# Mutations at the interface of a minibinder and a bacterial mRNA interferase

The binder covered a surface of a bacterial mRNA interferase built largely from loops, where basic and acidic side chains surrounded a few nonpolar ones. It was an 85-residue minibinder with three helices.

Target sequence: MLTLNHGEVWLANLNPGRGTEPGKTRPVLIVQSQALLDAGHPSTLVLPLTTKLIEDAEPLRLRLPAQDQLEQVSDVLVDQLRAVDNRRLIGQALATCDAEFMRRVYAALCEVMDVPNVA

Starting binder sequence: MSRNLRILLDEVESRVRRRGIEDIEDVLAVAEEVWAEYSEEYFGDGKDENGEDYDFEDFEQDAFTYFGKDRFRREQRRRRRHRRR

Computed backbone of the complex, before any changes:
Amino acid sequence: MLTLNHGEVWLANLNPGRGTEPGKTRPVLIVQSQALLDAGHPSTLVLPLTTKLIEDAEPLRLRLPAQDQLEQVSDVLVDQLRAVDNRRLIGQALATCDAEFMRRVYAALCEVMDVPNVA
Amino acid sequence: MSRNLRILLDEVESRVRRRGIEDIEDVLAVAEEVWAEYSEEYFGDGKDENGEDYDFEDFEQDAFTYFGKDRFRREQRRRRRHRRR
């Protein structure tokens, strides 16, 4: 049984890829509500990572420094939000992103989804 | 970005500019064209210059982001200008 937390980076089997949708086994950032995760929801909303870096790509990509067991600098693929079955998640958390980085993730997601910034 | 990736993306950009291509789908077709011509030289054995796996799926994703980011930003600016007064 996996214990999953919002803001964690996990290895995930995304095979096969289709078109511009990334496949392969790669790290993913969990962006699912902790309430859903704690309820045992069987699928999880994630953003894939890539080590193939593209400069000046916000909000489509956010640069995540190497940290913890995530050994390489990565881009978070903000425009590739997807649900994965939890069985695609492998092992244990590689990293946990801090609150400041996650706020940047939320802002980027809102921008790519046309979610208005409501005060 | 890797040196070899930059070389291919520069060639895609050059062709896109010379041909006056604006639609992202047509840009990606140019990317496929460039990959077919140069991938053996720069990504032979399915590896980049650092020995990391790199194939057409990777290149297509990187091209999509590289060219898509500017188009997204342009469209955002256009929509702001078209909002009614």

At the start, the binder made contact mainly through helix 3 and the loop before it. Its D55 and D58 formed salt bridges with target K24, and its D62 with target R61. Farther along the helix, binder K69 and R73 engaged the acidic loop around target D56, while binder F72 lay against target P59.

All structures and effects on binding described here came from calculation rather than experiment. Each trial was compared with the parent, meaning the best design up to that point. All mutations were in the binder, and residues belong to the binder unless marked as the target's.

## Trial 1: L9I and Q76I

Benchmarked against the parent, the L9I/Q76I variant ranked lower for predicted binding. L9 in helix 1 had only grazed target I54, whereas Q76 in helix 3 had hydrogen-bonded to target E111. An isoleucine side chain cannot make that bond, which may have contributed, but the variant could not be placed reliably on the target. Neither mutation was kept.

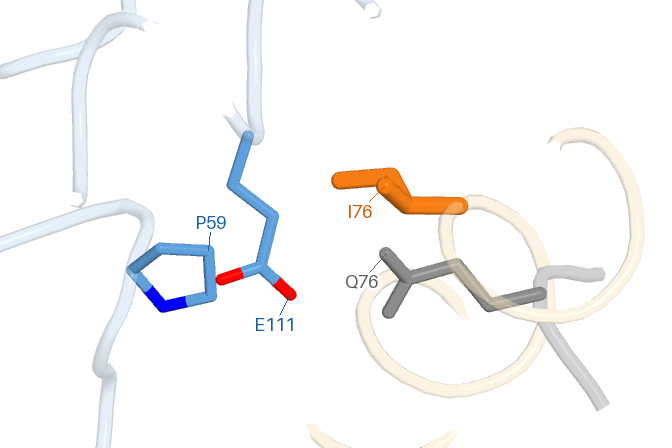
Q76I is shown near target P59 and E111, with the old side chain gray, the new one orange and target residues blue. In every panel, a dashed line is a polar contact in that particular model; the text counts only contacts that most of the models share.

## Trial 2: D58E and G68A

The modelled affinity of the D58E/G68A variant appeared far lower than the parent's. In helix 3, D58 had paired with target K24, and G68 had lightly touched target L60. Glutamate keeps the charge but lengthens the side chain, and alanine adds a methyl group, so either could have disturbed the fit. No dependable complex emerged to distinguish them, and both were dropped.

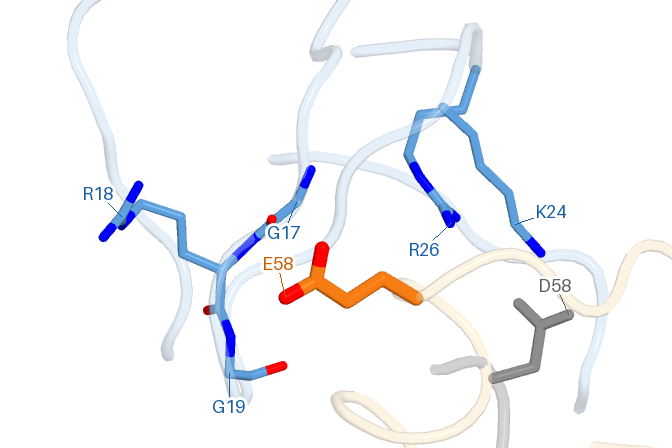
D58E is shown near target G19, K24 and R26, with the variant laid onto the earlier design's pose.

## Trial 3: N50E

Our calculations indicated that N50E strongly favored complex formation with the target. Loop residue N50 had made no persistent contact, and E50 only brushed target Q72. The larger changes lay elsewhere: S2 and D48 came to rest against target K52, with D48 forming a salt bridge. Meanwhile, D53 lost its backbone hydrogen bond to that lysine, E57 its bond to target G23, and E60 its contact with target T20.

The added charge may therefore have acted indirectly, by changing how the acidic loop settled on a basic patch. N50E was carried forward in the new parent.

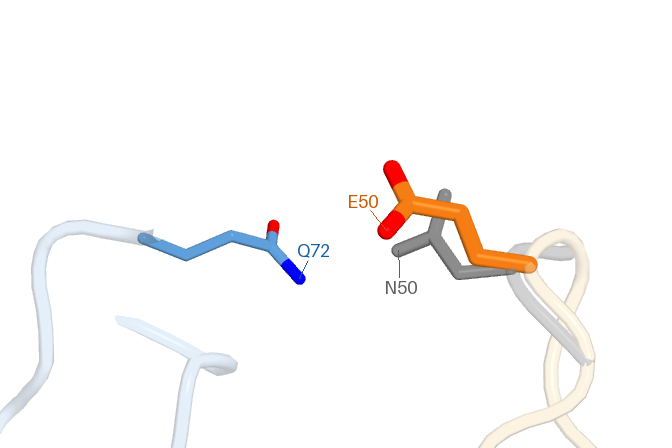
N50E is shown near target Q72, with the old binder laid onto the new pose.

## Trial 4: D58N and R80Y

Adding D58N and R80Y to the binder was expected to make binding much weaker. D58 had formed salt bridges with target K24 and R26, whereas neutral N58 offered only a hydrogen bond to target K24. Later in helix 3, R80 had paired with target E111, but Y80 found no lasting partner. E52 traded a hydrogen bond to target Q72 for a salt bridge with target R26, which apparently did not offset the lost charge pairs. The parent was retained.

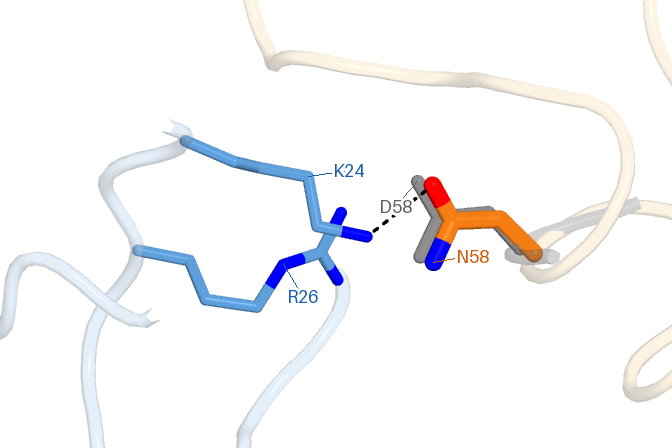
D58N is shown with target K24 and R26.

## Trial 5: D53A

Against the target, the D53A variant was predicted to perform far worse than the parent. Loop residue D53 had rested on target K24, hydrogen-bonded to the backbone of target T25, and bonded through its own backbone to target R26. A53 merely skimmed target K52, and S2 and D48 no longer lay against that lysine. New contacts from helix 3 to target T20 and R61 suggested that the binder had shifted in this sequence context. The variant was set aside.

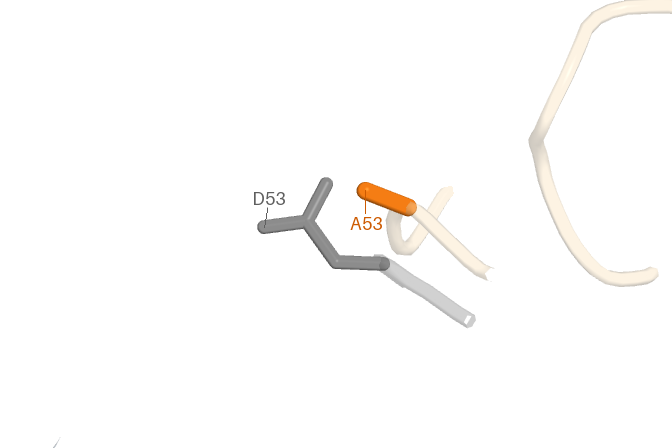
D53A is shown with the old binder laid onto the new pose and no target residue close enough to draw.

## Trial 6: K69N

K69N was flagged for a possible large loss of predicted affinity. From helix 3, K69 had lain along target D56 and A57 and hydrogen-bonded to the backbone of target E55 and D56. Lysine's reach and positive charge plausibly suited this acidic loop, and asparagine has neither. The variant had no trustworthy bound structure and was discarded.

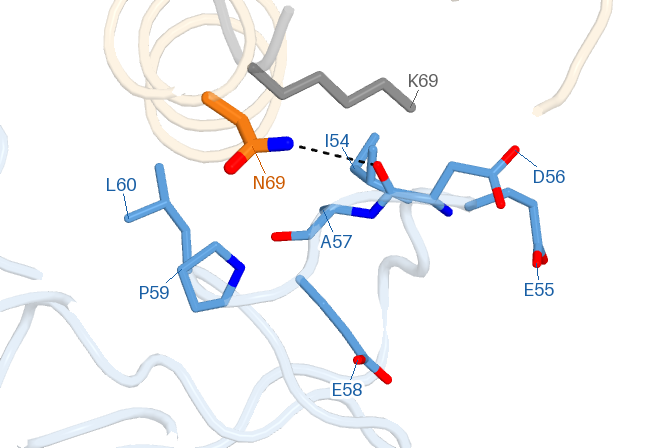
K69N is shown beside the target loop from I54 to L60.

## Trial 7: E52L and K69L

The E52L/K69L variant ranked far below the parent for computed binding. E52, in the binder's loop, had hydrogen-bonded to target T51 and Q72 and paired with target K52. Leucine could reproduce neither these interactions nor the bonds from K69 to the target backbone. Either loss might have mattered, but the variant's placement was uncertain. Neither mutation was kept.

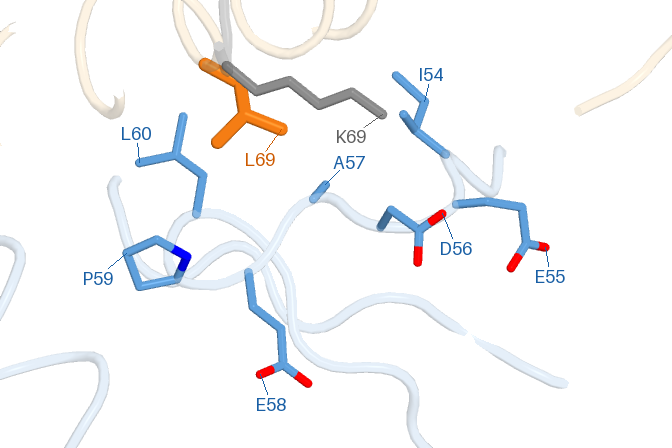
K69L is shown with target E55, D56, A57 and their loop neighbors.

## Trial 8: D55F and R73W

The D55F/R73W variant seemed to have much lower predicted affinity than the parent. In the loop, F55 still touched target K24 but could not keep the salt bridge. In helix 3, R73 had paired with target D56 and bonded to the backbone of target D56 and E58, whereas W73 lay against target P59, L60 and E111.

K69 also lost its bonds to the target backbone, and F72 left target P59. Aromatic packing thus appeared a poor exchange for the polar network, even with new salt bridges from R77 to target E111 and from R80 to target D114. The parent stood.

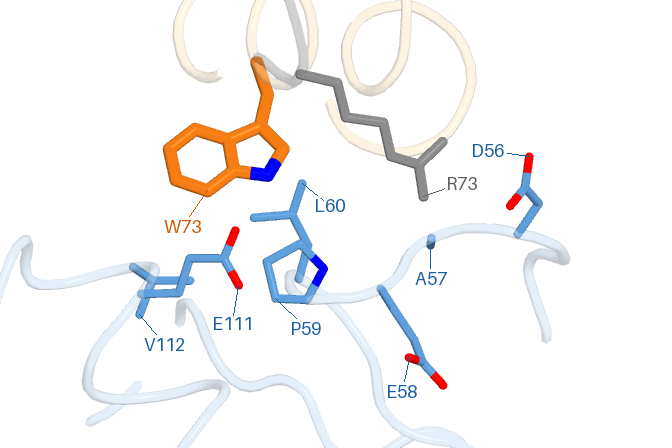
R73W is shown among target residues including D56, E58, P59, L60 and E111.

## Trial 9: K69Y and F72L

Our calculations indicated that K69Y with F72L strongly disfavored complex formation. F72 in helix 3 had covered target P59 and L60, a nonpolar patch that the smaller leucine might fill less well. Tyrosine at position 69 removed the charged amine that had bonded to the target loop. The new contacts could not be assigned with confidence, and the pair was dropped.

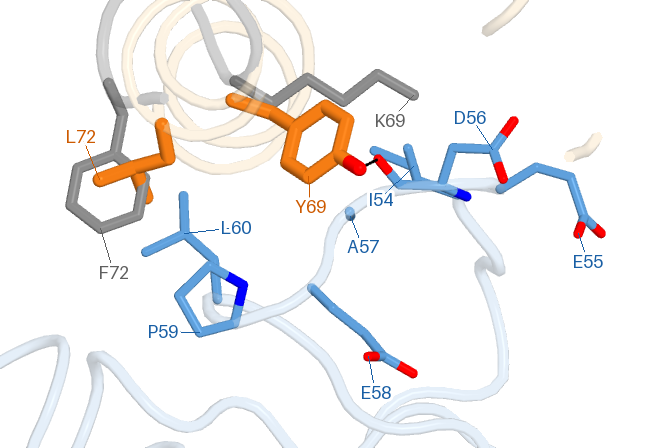
K69Y and F72L are shown along target I54 to L60.

## Trial 10: K69L and F72L

Introducing K69L and F72L was expected to weaken binding greatly. Leucine at position 69 offered nonpolar bulk but no side-chain donor for the backbone of target E55 and D56, and the ring over target P59 and L60 was again absent. No reliable complex was obtained, and the parent was kept. Because F72L appeared only alongside mutations of K69, its own effect remained unknown.

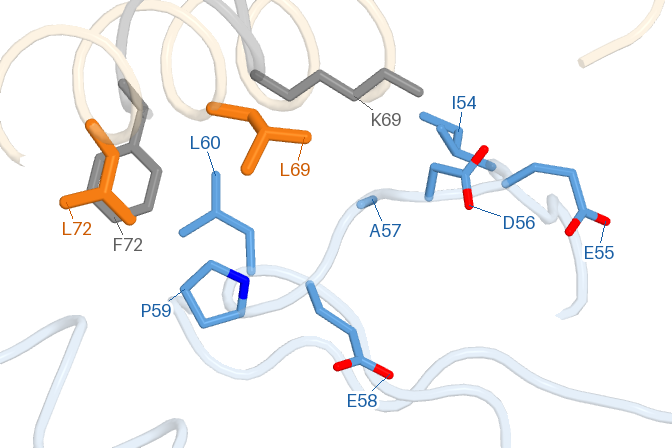
K69L and F72L are shown with target D56, P59, L60 and adjacent residues.

## Trial 11: Y66R

In the models, the Y66R variant performed far worse against the target than the parent. Y66 in helix 3 had leaned on target I54. Arginine replaced the aromatic ring with a flexible, positively charged chain, which may have been unwelcome on a surface that included target K52 and R61. No well-defined complex was available to check this, and Y66R was not retained.

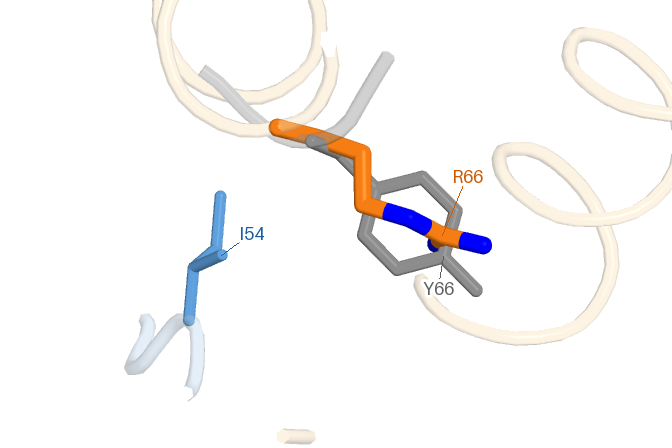
Y66R is shown next to target I54.

## Trial 12: L5M and D53Q

The calculations flagged L5M with D53Q for a possible steep drop in affinity. L5 in helix 1 had rested against target K52, while M5 only grazed target L53. Q53 made glancing contact with target K24 and K52 and lacked the hydrogen bonds of D53 to target T25 and R26. S2 and D48 also lost their packing against target K52. The fit around this lysine seemed to have loosened, though either mutation could have been responsible. Both were dropped.

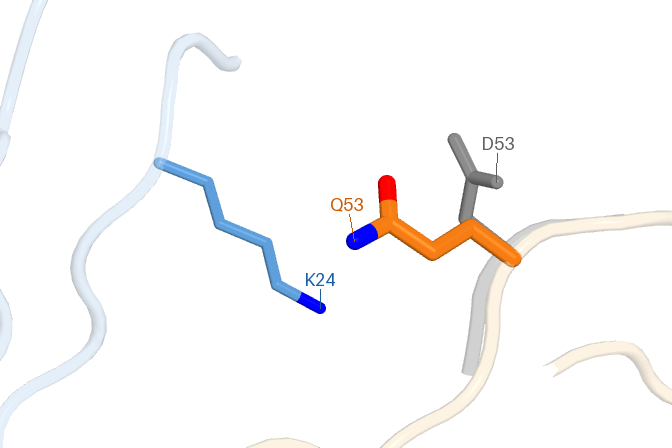
D53Q is shown near target K24, with the old binder laid onto the new pose.

## Trial 13: T65Y

Set against the parent, T65Y ranked far lower for predicted binding. T65 had sat against target I54 and R61, midway along the contacting face of helix 3. The much larger tyrosine may not have fitted there, although the variant's position was too uncertain to demonstrate a clash. Threonine was retained.

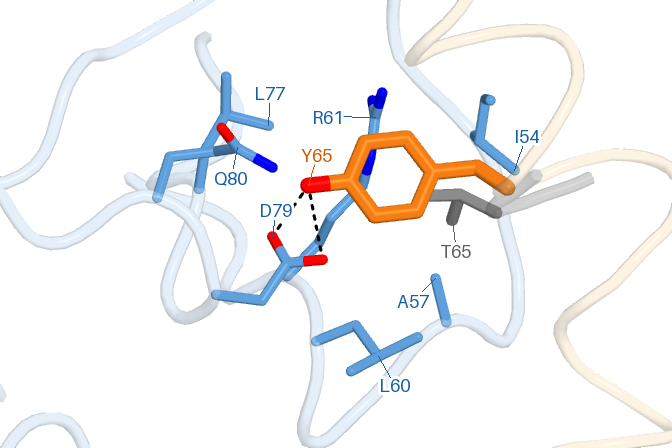
T65Y is shown among target residues including I54, L60, R61, D79 and Q80.

## Trial 14: V27I and E60Q

The computed affinity of the V27I/E60Q variant appeared to fall well below the parent's. Position 27 in helix 2 had no regular target contact before or after. E60 in helix 3 had none either, but Q60 met target G19. Elsewhere, E57, F64 and T65 gained interactions with target G23, T20 and R61, respectively, while D53 lost those with target K24 and T25. Removing a negative charge may have altered the binder's seating, but the local contacts did not explain so large a loss. The parent was unchanged.

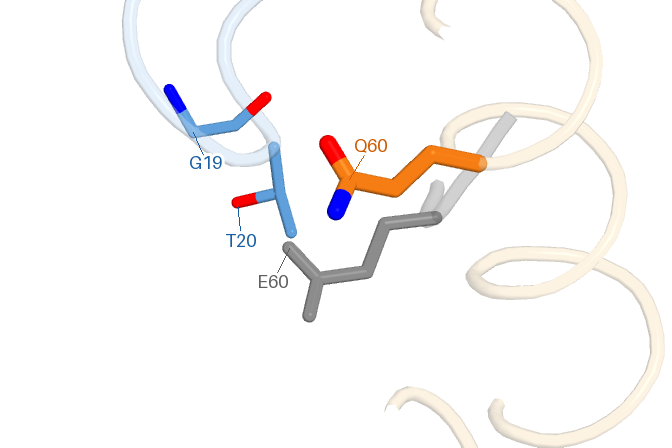
E60Q is shown with target G19 and T20.

## Trial 15: D48N

By our calculations, D48N strongly disfavored formation of the complex. Loop residue D48 had lain against target K52 and formed a salt bridge with it, whereas N48 scarcely reached it. S2 also left that lysine, and D53 exchanged contacts with target K24 and T25 for a backbone bond to target K52. Since asparagine is nearly the size of aspartate, the charge was probably what mattered. D48 was kept.

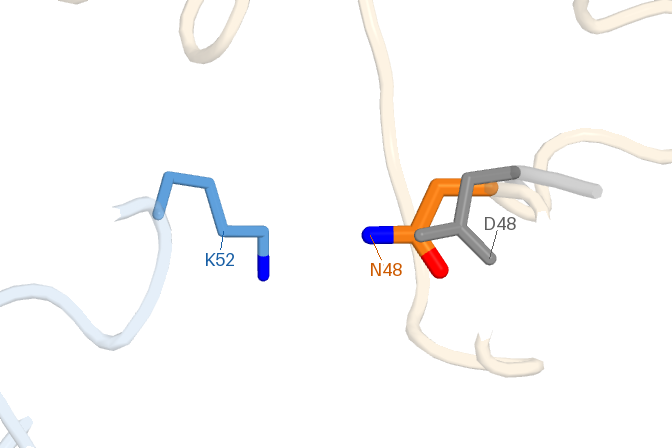
D48N is shown beside target K52, with the old binder laid onto the new pose.

## Trial 16: Y66M

Adding Y66M was predicted to make binding much weaker. M66 still lay against target I54, so nonpolar contact there was evidently not sufficient. S2 lost its contact with target K52, and E52 its bonds to target T51 and K52, while helix 3 gained interactions with target T20, R61 and E111. The cost may have come from this wider rearrangement. The mutation was discarded.

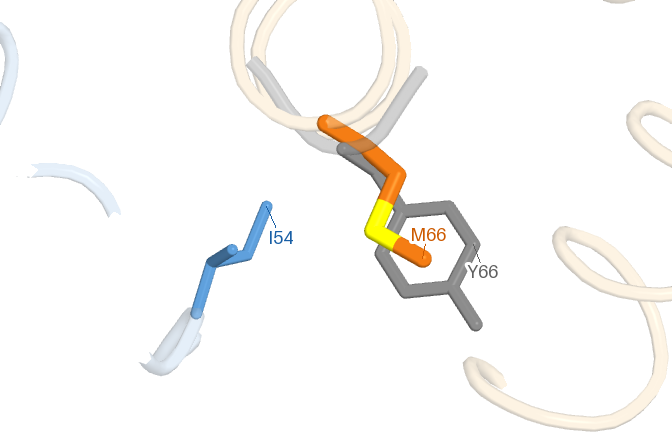
Y66M is shown next to target I54.

## Trial 17: D53A and Y66E

Against the target, the D53A/Y66E variant was predicted to perform better than the parent. A53 lacked the bond to target T25 but kept the contact with target K24 and the backbone hydrogen bond to target R26. E66 only brushed target I54. E52 lost its hydrogen bonds to target T51 and Q72, and K69 its contact with target A57, so the contacts alone did not explain the gain.

D53A by itself had fared far worse in the same parent, so Y66E made the difference when alanine was present, although it was never tried alone. The pair preserved the binder's net charge, and moving a carboxylate to position 66 may have maintained attraction to the target's basic residues. This would also fit the poor predictions for arginine and methionine there. Both mutations were carried forward.

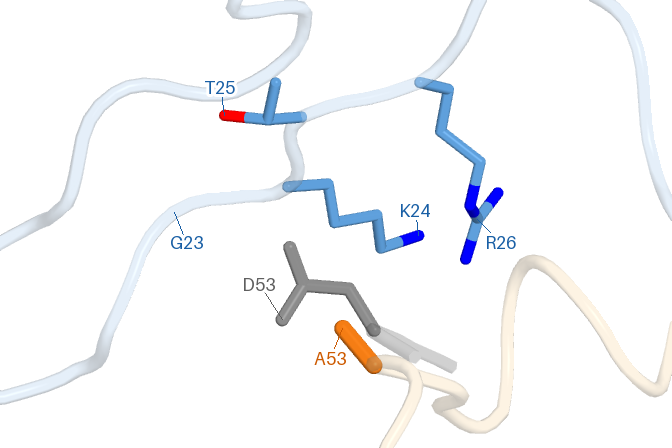
D53A is shown with target G23, K24, T25 and R26.

## Trial 18: M1F and D48L

M1F with D48L drew a flag for a possible large loss of modelled affinity relative to the new parent. The N-terminal M1 had touched target I54, and D48 had paired with target K52. Loss of that salt bridge was a plausible cause, as with D48N, but the bulkier F1 may also have contributed. The variant gave no credible bound arrangement and was dropped.

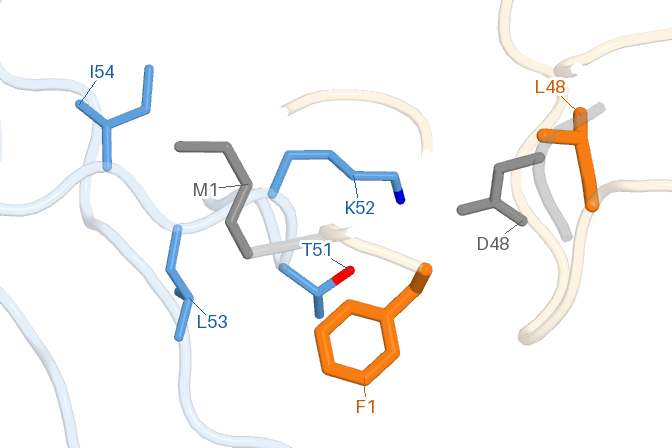
M1F and D48L are shown near target T51 to I54, with the variant laid onto the earlier design's pose.

## Trial 19: D55S and K69F

Benchmarked against the parent, the D55S/K69F variant ranked far lower for predicted binding. Serine could not preserve the salt bridge from loop residue D55 to target K24, nor phenylalanine the hydrogen bonds from K69 to the backbone of target E55 and D56. The bound geometry was unresolved and the two effects could not be separated. Neither mutation was kept.

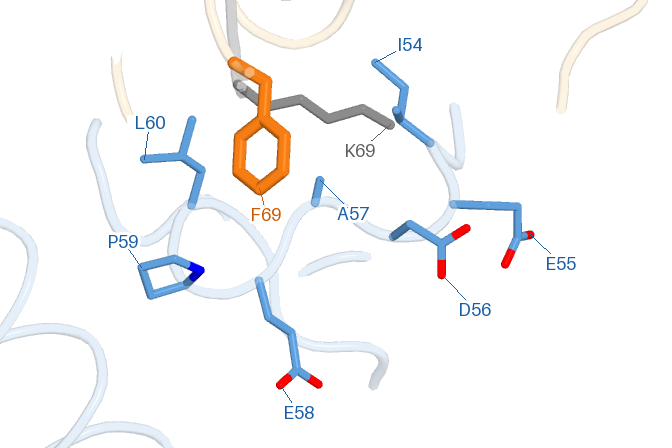
K69F is shown beside the target loop from I54 to L60.

## The design carrying N50E, D53A and Y66E

The best design overall came from trial 17 and combined N50E, D53A and Y66E. Its predicted binding was far better than that of the starting design, and its interface was modelled with confidence.

Final binder sequence: MSRNLRILLDEVESRVRRRGIEDIEDVLAVAEEVWAEYSEEYFGDGKDEEGEAYDFEDFEQDAFTEFGKDRFRREQRRRRRHRRR

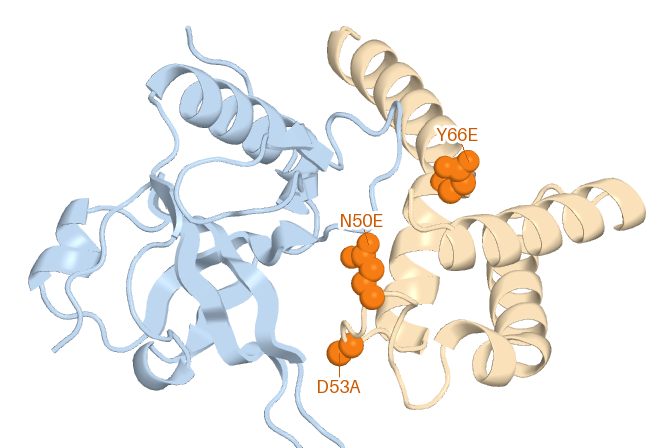
The whole final complex is shown with the target pale blue, the binder pale orange and side chains that differ from the start as orange spheres.

## What the predictions favored against this target

The predictions favored acidic side chains facing the target's basic residues: D48 at target K52, D55 and D58 at target K24, D58 also at target R26, and D62 at target R61. Opposite the target's acidic loop, they favored the long, positive donors K69 and R73, which reached the backbone around target D56. Q76 and R80 supplied polar partners for target E111. Packing came from compact T65 at target I54 and R61, F72 at target P59 and L60, and S2, L5 and Y54 around target K52. Single mutations supported the roles of D48, T65 and K69, while the others rested on paired mutations or contacts alone.

The models argued against neutralizing salt bridges, replacing K69 with uncharged residues, putting a bulky ring at position 65 or placing arginine at position 66. Both predicted gains involved a glutamate that made little direct contact, at position 50 or, together with A53, at position 66. The favored binder thus kept its charge pairs and the backbone bond from position 53 to target R26, and carried additional negative charge at the margin of the interface.